Designing a nanobody against a Methyloglobulus Rap1a domain protein

The target is a Rap1a immunity protein domain-containing protein from Methyloglobulus, and the sequence here may be just one domain of it. The site is a mostly helical surface, with aromatic side chains among polar and charged ones, and it extends onto neighbouring loops.

Target sequence: MLLVTSGCHAGVVEKGVGASSSITVDNVNLSASQFFSAFTNPNESERDRAMLYLLGVLDATEKKSWCAYSTLKTITIRENIFEFFKKLPSDKLKDRASSVIEEALHSLFPCGDRK

Starting nanobody: QVQLVESGGGLVQAGDSLRLSCAASGRTDDIAFSGWFRQALGKEREFVAVILLNLGDTYYTDSVKGRFTISRDNAKNTVYLQMNSLKPEDTAVYYCARPSPSAMTPTPDPSKYAYWGQGTQVTVSS

Predicted complex (target, then binder):
């Protein structure tokens, strides 16, 4: 990602040693850490990949493990996923990303009970 | 409501190493990343490095890549900057900084950081 600092200069923030790499078609068992690394990445292209992964989980799991409400917006889901992952215990970072996302969605947006 | 205190600055010679510490107190569990900035005399504050506190992912400005290492000890609420192979150009006041809780993405833009330490002077003589 190219970042502009003072004046017309472009600043570049490069990924450091030990950081998770981007999401690719080879990530069959994507970890929560790899997902969140892309989700928070300074590079917009990497964030877009994470959002598309999230979209897939949303579409696969809605009305099963979680339920959208009429006023629920995509930005609200994104913000809540961020807050859930920000405090995710370190031992859960190696869990499958889709499972952790589904756990978050179930906790945040449960389907209603029937009488 | 985060307080940040830097330490570890000093006067060293070119080629030397220094380790800066940034101890955080107050409400620290709500912040996703922490960064180091520096300001040389007569210049604007510039980005040095940032770390995602939970993940450990790190990002650096080009001029320090390979020489500086940012790290954290979450149990101590402390972030470190290990500065190796110091050059006279690294002379500056070094600040640690943290964003507001809503910030999702690390950024080199100092205006996006809400909490700042007092700064610690690093002087590298040739």
């Amino acid at each position: 990602m190219l970042l502009v600092t003072s004046g017309c200069h472009a600043g570049v923030v490069e990924k450091g040693v030990g950081a998770s790499s981007s999401i690719t078609v080879d990530n069959v068992n994507l970890s929560a850490s790899q997902f969140f690394s892309a989700f928070t990445n300074p590079n917009e292209s990497e964030r877009d990949r994470a959002m598309l992964y999230l979209l897939g989980v949303l579409d696969a799991t809605e009305k099963k493990s979680w339920c959208a409400y009429s006023t629920l917006k995509t930005i609200t889901i994104r913000e809540n996923i961020f807050e859930f992952f920000k405090k995710l215990p370190s031992d859960k970072l190696k869990d499958r990303a889709s499972s952790v996302i589904e756990e978050a969605l179930h906790s945040l947006f449960p389907c209603g009970d029937r009488k | 409501q985060v307080q940040l205190v830097e330490s570890g600055g000093g006067l060293v010679q070119a080629g030397d190493s220094l380790r800066l510490s940034c101890a955080a107190s107050g409400r620290t569990d709500d912040i996703a990343f922490s960064g180091w900035f520096r300001q040389a005399l007569g210049k604007e504050r510039e980005f040095v490095a940032v770390i995602l506190l939970n993940l450990g992912d790190t990002y650096y400005t080009d001029s320090v890549k390979g020489r500086f290492t940012i790290s954290r000890d979450n149990a101590k609420n402390t972030v470190y900057l290990q500065m190796n192979s110091l050059k006279p150009e690294d002379t500056a006041v070094y600040y640690c900084a943290r964003p507001s809780p809503s910030a999702m993405t690390p950024t080199p833009d100092p205006s996006k950081y809400a909490y700042w330490g007092q700064g610690t002077q690093v002087t590298v003589s040739s």

Every structure here is computed, and each effect on binding is judged by assessing the modelled interface, with nothing measured. Residues are numbered sequentially along each chain, without an antibody numbering scheme. All mutations are in the binder, and each candidate is made from, and compared with, the baseline: the best design so far.

1. Q: Y59 in CDR2 lies against target residues V13, E14, K15 and P42. What does Y59T do? A: It is predicted to weaken binding greatly, so the baseline stands. The candidate cannot be placed reliably on the target, perhaps because threonine is too small to replace the broad surface of the ring.

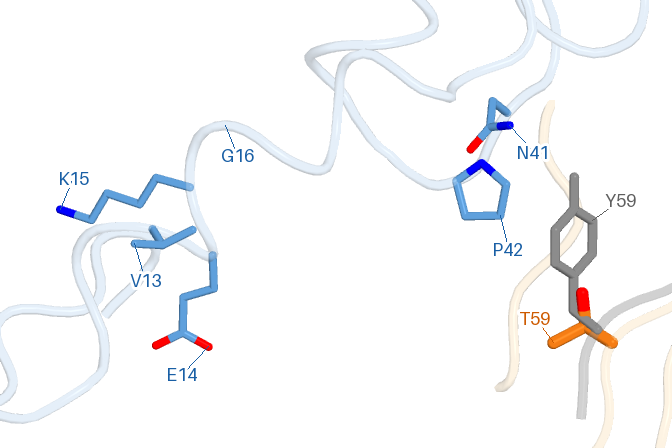
Y59T is shown with the old side chain in gray, the new one in orange, and target V13, E14, K15, G16, N41 and P42 in blue. These views use one predicted model apiece and draw its polar contacts as dashes; some don't hold up in repeat predictions, and the text doesn't count them.

2. Q: T58 in CDR2 shares a backbone-to-backbone hydrogen bond with target G16. How does T58G fare? A: It comes out behind in the prediction. That bond survives and binder L52 settles against target T40, but binder D30 loses its salt bridge to target K87, and binder P106 leaves target P42. Glycine may make this stretch too flexible.

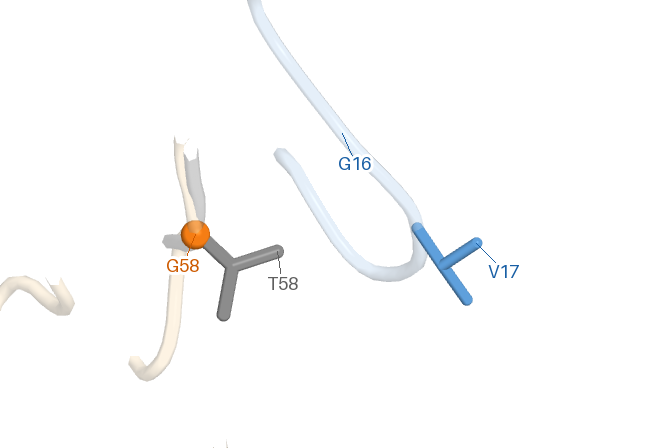
T58G is shown beside target G16 and V17.

3. Q: L52 in CDR2 only grazes target T40. What follows from L52N? A: It is predicted to boost binding greatly and becomes the baseline. N52 hydrogen bonds to target T40, binder F33 and T105 close around the same threonine, and binder N54 meets target F36. Binder D30 loses its salt bridge to target K87, and N54 its bond to the target L88 backbone. A compact amide probably suits the threonine hydroxyl better than leucine, whose side chain cannot hydrogen bond.

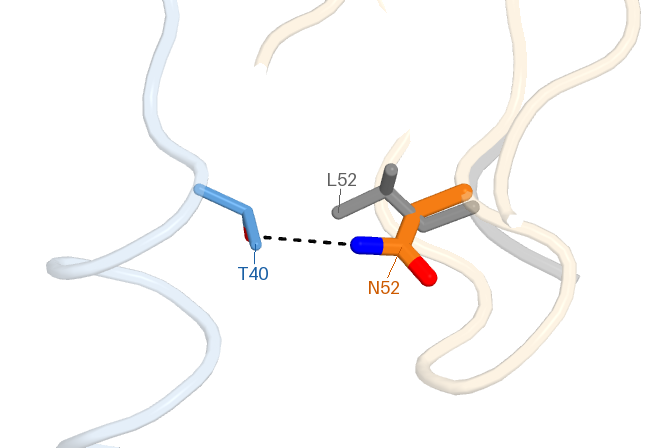
L52N is shown with target T40.

4. Q: In CDR2, L55 contacts target S33, F36, S37 and L93, while T58 now just brushes target K15. What happens with L55V and T58A together? A: The predicted effect is positive, and both mutations enter the baseline. V55 keeps target S33 and F36, while A58 has no consistent partner. The shorter valine may sit more comfortably against the helix, but neither mutation can be credited alone.

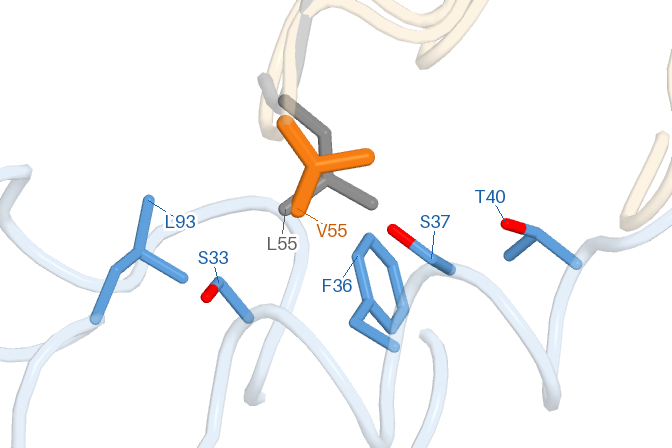
L55V is shown among target S33, F36, S37, T40 and L93.

5. Q: D57 in CDR2 hydrogen bonds to target S37, and P108 in CDR3 has no lasting contact in this baseline. How do D57E and P108V fare as a pair? A: They are predicted to diminish binding and are dropped. E57 keeps the bond to target S37, adds one to S20 and forms a salt bridge with K15, while V108 touches target G11 and V13. Binder F47 and Y59 also reach target V13, and binder A58 bonds to the target G16 backbone. These gains do not explain the result, a reminder that more contacts need not make a better interface.

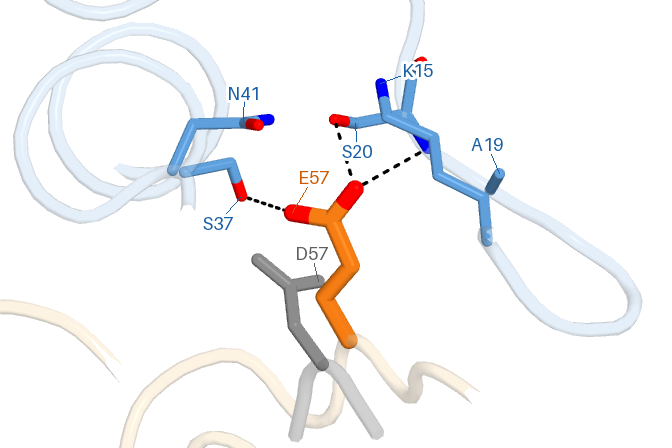
D57E is shown with target K15, A19, S20, S37 and N41.

6. Q: V55 in CDR2 rests on target S33 and F36. What is the effect of V55K? A: This candidate comes out far behind in the prediction. It has no dependable placement from which to read contacts. A long, charged lysine is probably costly to bury beside the target's phenylalanine, and valine stays.

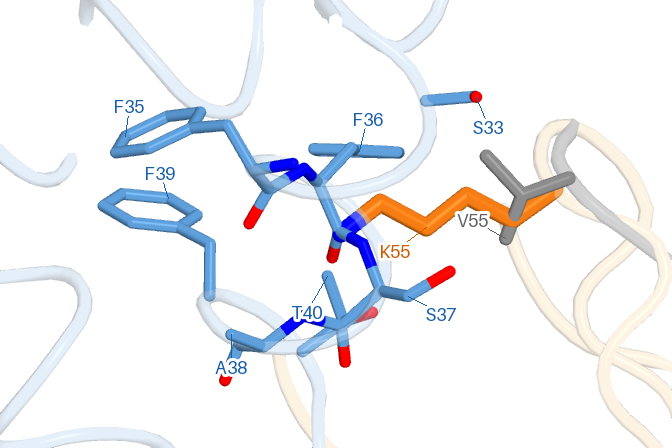
V55K is laid onto the earlier design's pose, near target S33, F36, S37 and T40.

7. Q: A32 in CDR1 sits against target F82 and K86. What does the bulkier A32I bring? A: It is predicted to be harmless but no real help, so alanine stays. I32 keeps both contacts and adds target F36, while the binder shifts and its F33 leaves target T40. The gain and loss may cancel.

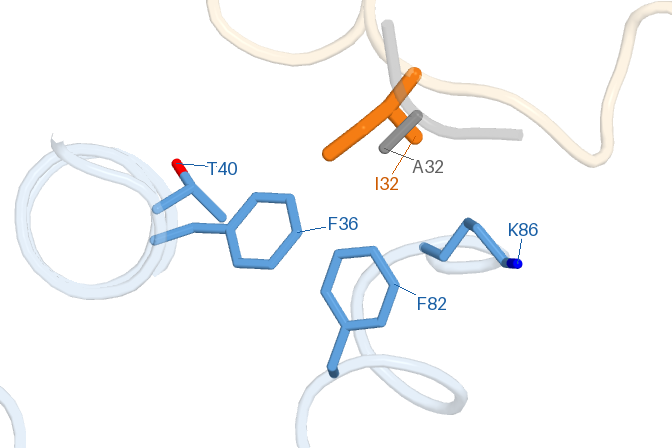
A32I is shown with target F36, T40, F82 and K86.

8. Q: In CDR2, N52 hydrogen bonds to target T40, and N54 touches target F36 and K86 and bonds to the latter's backbone. What about N52F with N54T? A: The pair is predicted to be very harmful. F52 touches target T40 without the hydrogen bond, while T54 keeps the backbone bond and now leans on target L93. The binder moves, parting its F33 from target T40 and its T105 from target R47. Replacing the threonine's polar partner with a bulky ring is a plausible cause, though the two effects cannot be separated.

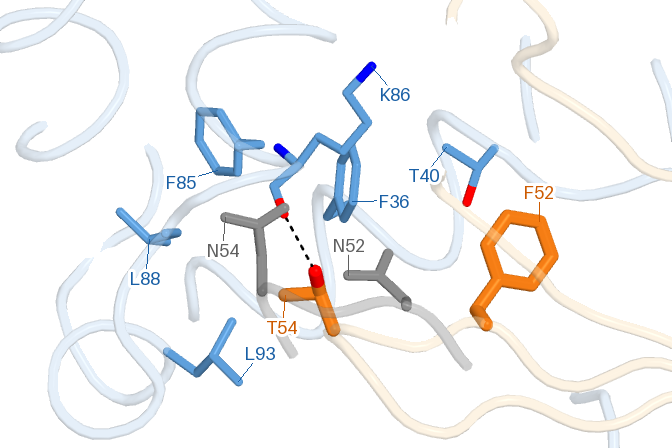
N52F and N54T are shown with target F36, T40, F85, K86, L88 and L93.

9. Q: P106 in CDR3 lies against target P42. How does P106L compare? A: The predicted effect is negative. L106 keeps that contact and gains a backbone hydrogen bond with target T40. In the shifted pose, binder N54 bonds to the target L88 backbone and binder Y59 to target N41, but N54 leaves target F36 and binder T105 leaves target T40. Proline's rigidity may hold CDR3 in a shape worth more than the added bonds.

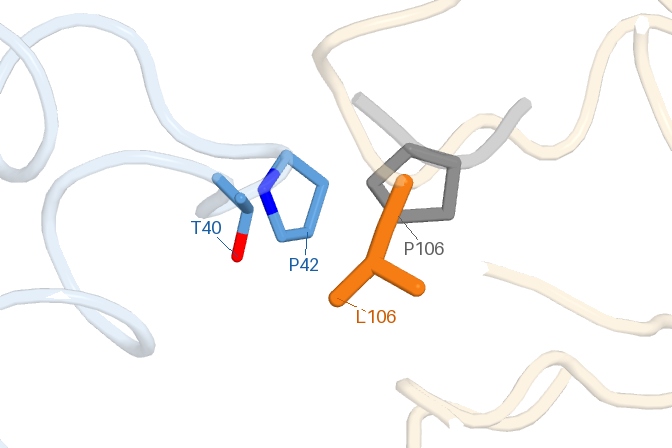
P106L is shown beside target T40 and P42.

10. Q: A32 in CDR1 offers a methyl group to target F82 and K86. What happens with A32R? A: It is predicted to weaken binding sharply. The binder shifts, and R32 touches target K86 but no longer F82. Arginine is probably too long for this spot, and it brings positive charge next to a lysine.

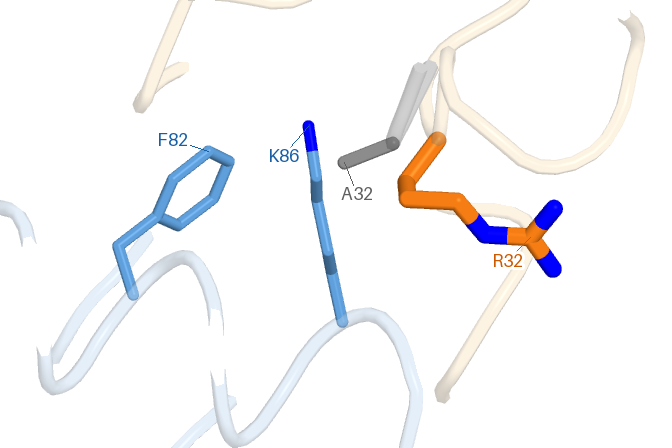
A32R is shown with target F82 and K86.

11. Q: T105 in CDR3 contacts target T40 and R47. What does T105Y change? A: The candidate comes out about level in the prediction, and the baseline stands. Y105 reaches the same two residues from an adjusted pose, suggesting that the ring is accommodated but adds little.

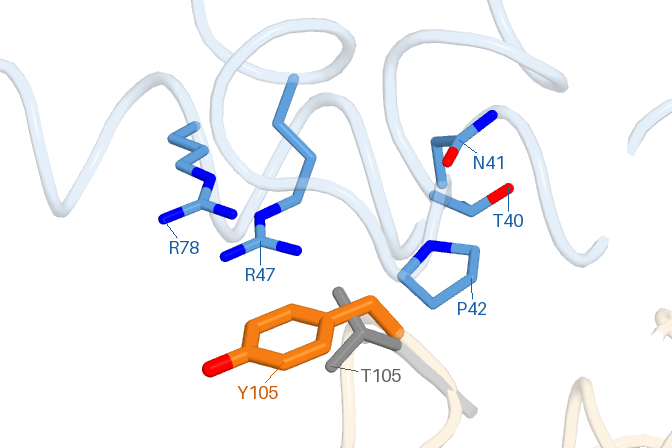
T105Y is shown among target T40, N41, P42, R47 and R78.

12. Q: P106 in CDR3 still rests on target P42. How does P106D fare? A: It is predicted to diminish binding greatly. Like leucine, D106 keeps target P42 and bonds to the target T40 backbone as the pose moves. Binder F33 gains contact with target F82, and binder N54 and Y59 bond to the target's L88 backbone and N41, respectively. The contacts do not account for the drop, which may reflect losing proline's rigidity and also partly burying a charge.

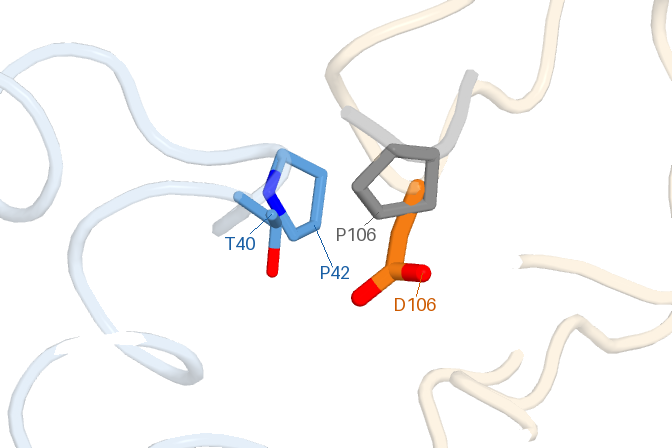
P106D is shown by target T40 and P42, with the old binder laid onto the new pose.

13. Q: With T105 in CDR3 lying against target T40 and R47, what does T105L do? A: The predicted effect is roughly neutral, so threonine stays. The pose shifts, but L105 holds both contacts. Since threonine, tyrosine and leucine fare alike, this position seems to need neither a hydroxyl nor one exact shape.

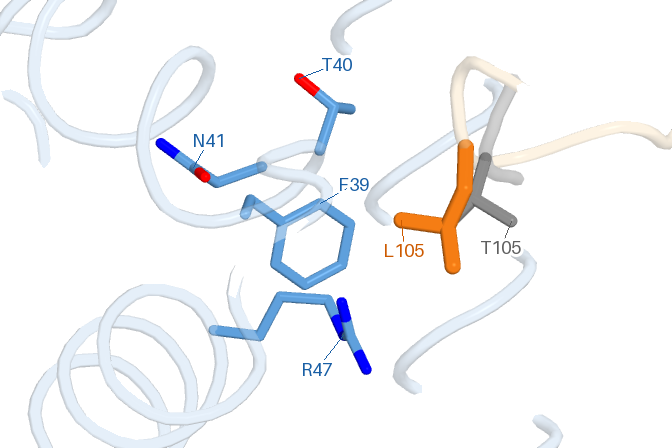
T105L is shown with target F39, T40, N41 and R47.

14. Q: N54 in CDR2 touches target F36 and K86 and hydrogen bonds to that lysine's backbone. What follows from N54I? A: It is predicted to strengthen binding and joins the baseline. I54 gives up the hydrogen bond, keeps both packing contacts and adds target L93. A phenylalanine, a leucine and the carbon chain of a lysine make a largely nonpolar patch, which probably suits isoleucine better than an amide.

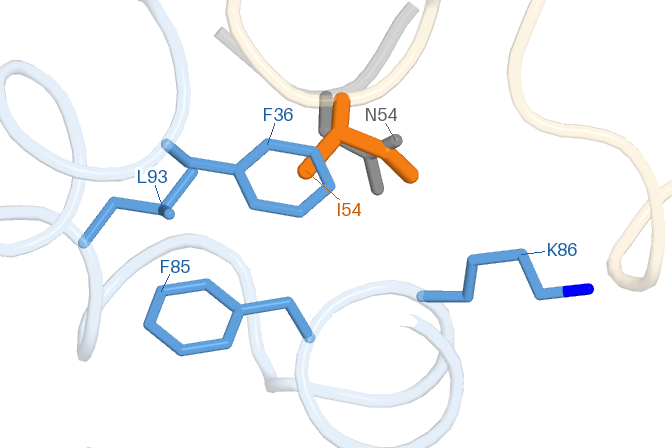
N54I is shown among target F36, F85, K86 and L93.

15. Q: S102 in CDR3 makes only glancing contact with target F82. What is the effect of S102N? A: It is predicted to leave binding about the same and is not carried forward. The pose moves, yet N102 also just skims that ring. The position is probably too peripheral for this swap to matter.

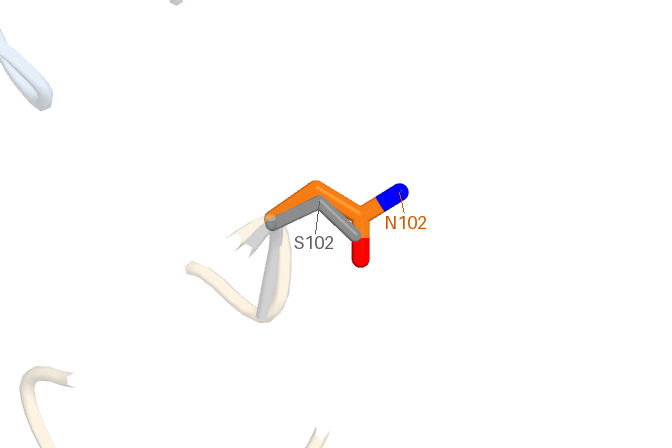
S102N is shown with no target residue near enough to draw.

16. Q: A58 in CDR2 has no stable contact with the target. How does A58L compare? A: The prediction puts it about level with the baseline, which keeps alanine. The binder shifts, and L58 merely brushes target G16, so the added bulk seems to find little to grip.

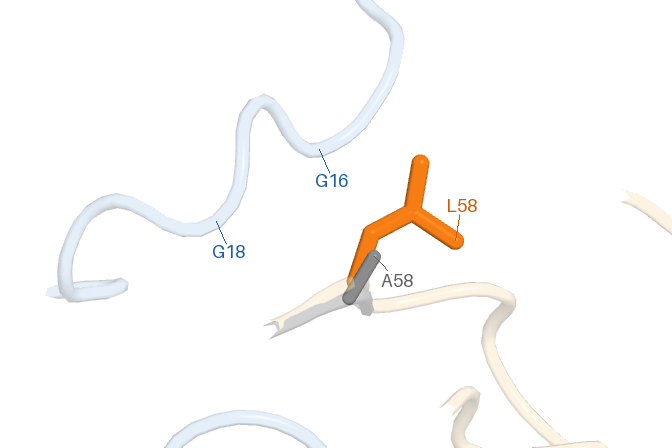
A58L is shown near target G16 and G18.

17. Q: A32 in CDR1 still touches target F82 and K86. What does A32I do now that the binder carries I54? A: Again it is predicted to be harmless, without a clear gain, and alanine stays. As before, I32 adds target F36, the pose shifts, and binder F33 loses target T40. The same trade appears to apply with either residue at binder position 54.

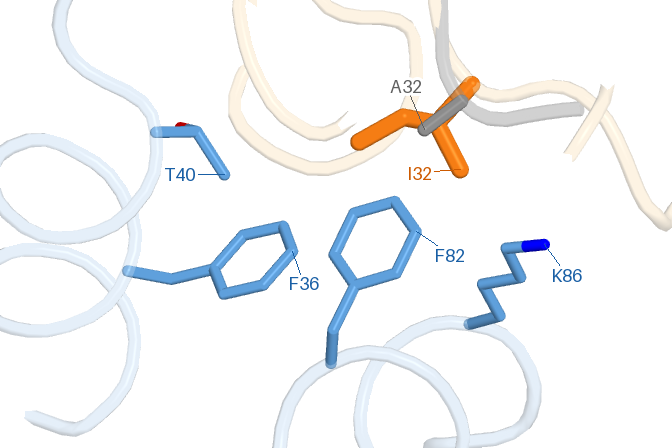
A32I is shown beside target F36, T40, F82 and K86.

The best design is candidate 14, which carries L52N, N54I, L55V and T58A and comes out far ahead of the starting nanobody in the prediction.

Final sequence: QVQLVESGGGLVQAGDSLRLSCAASGRTDDIAFSGWFRQALGKEREFVAVINLIVGDAYYTDSVKGRFTISRDNAKNTVYLQMNSLKPEDTAVYYCARPSPSAMTPTPDPSKYAYWGQGTQVTVSS

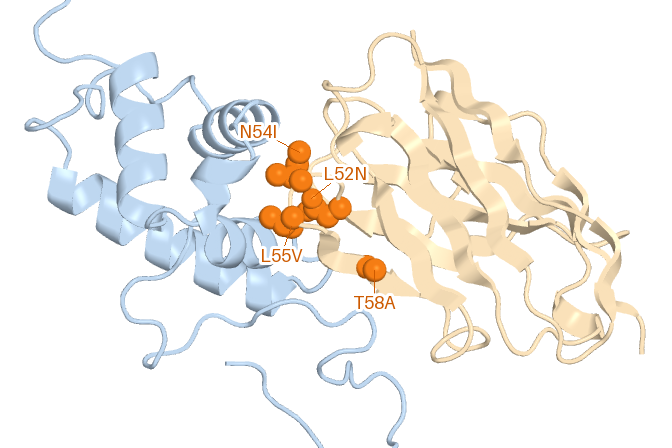
The whole final complex is shown with the target in pale blue, the binder in pale orange, and the side chains that differ from the start as orange spheres.

Against this target, the predictions favor a compact polar partner for target T40 next to nonpolar cover for target F36. Binder N52 supplies the hydrogen bond, with binder F33 and T105 packed around the same threonine. Branched nonpolar side chains suit binder positions 54 and 55, where I54 meets target F36, K86 and L93, and V55 meets target S33 and F36.

Around this core, the predictions favor keeping the binder's aromatic Y59 and rigid P106, both against target P42. Binder position 32 accepts alanine or isoleucine beside target F82 and K86, while positions 102 and 105 tolerate the swaps tried. The final model also has binder D30 paired with target K87, the backbones of binder D30 and P101 bonded to target K86, binder D57 bonded to target S37, and binder M104 against target R78, E79 and F82, though no candidate tests these alone.

The predictions argue against lysine at binder position 55, arginine at 32 and aspartate at 106, each a charge placed on a nonpolar contact. They also disfavor glycine at 58, threonine at 59, leucine at 106, and the pairs N52F with N54T and D57E with P108V. Overall, they favor side chains that match the local chemistry over those that simply add contacts.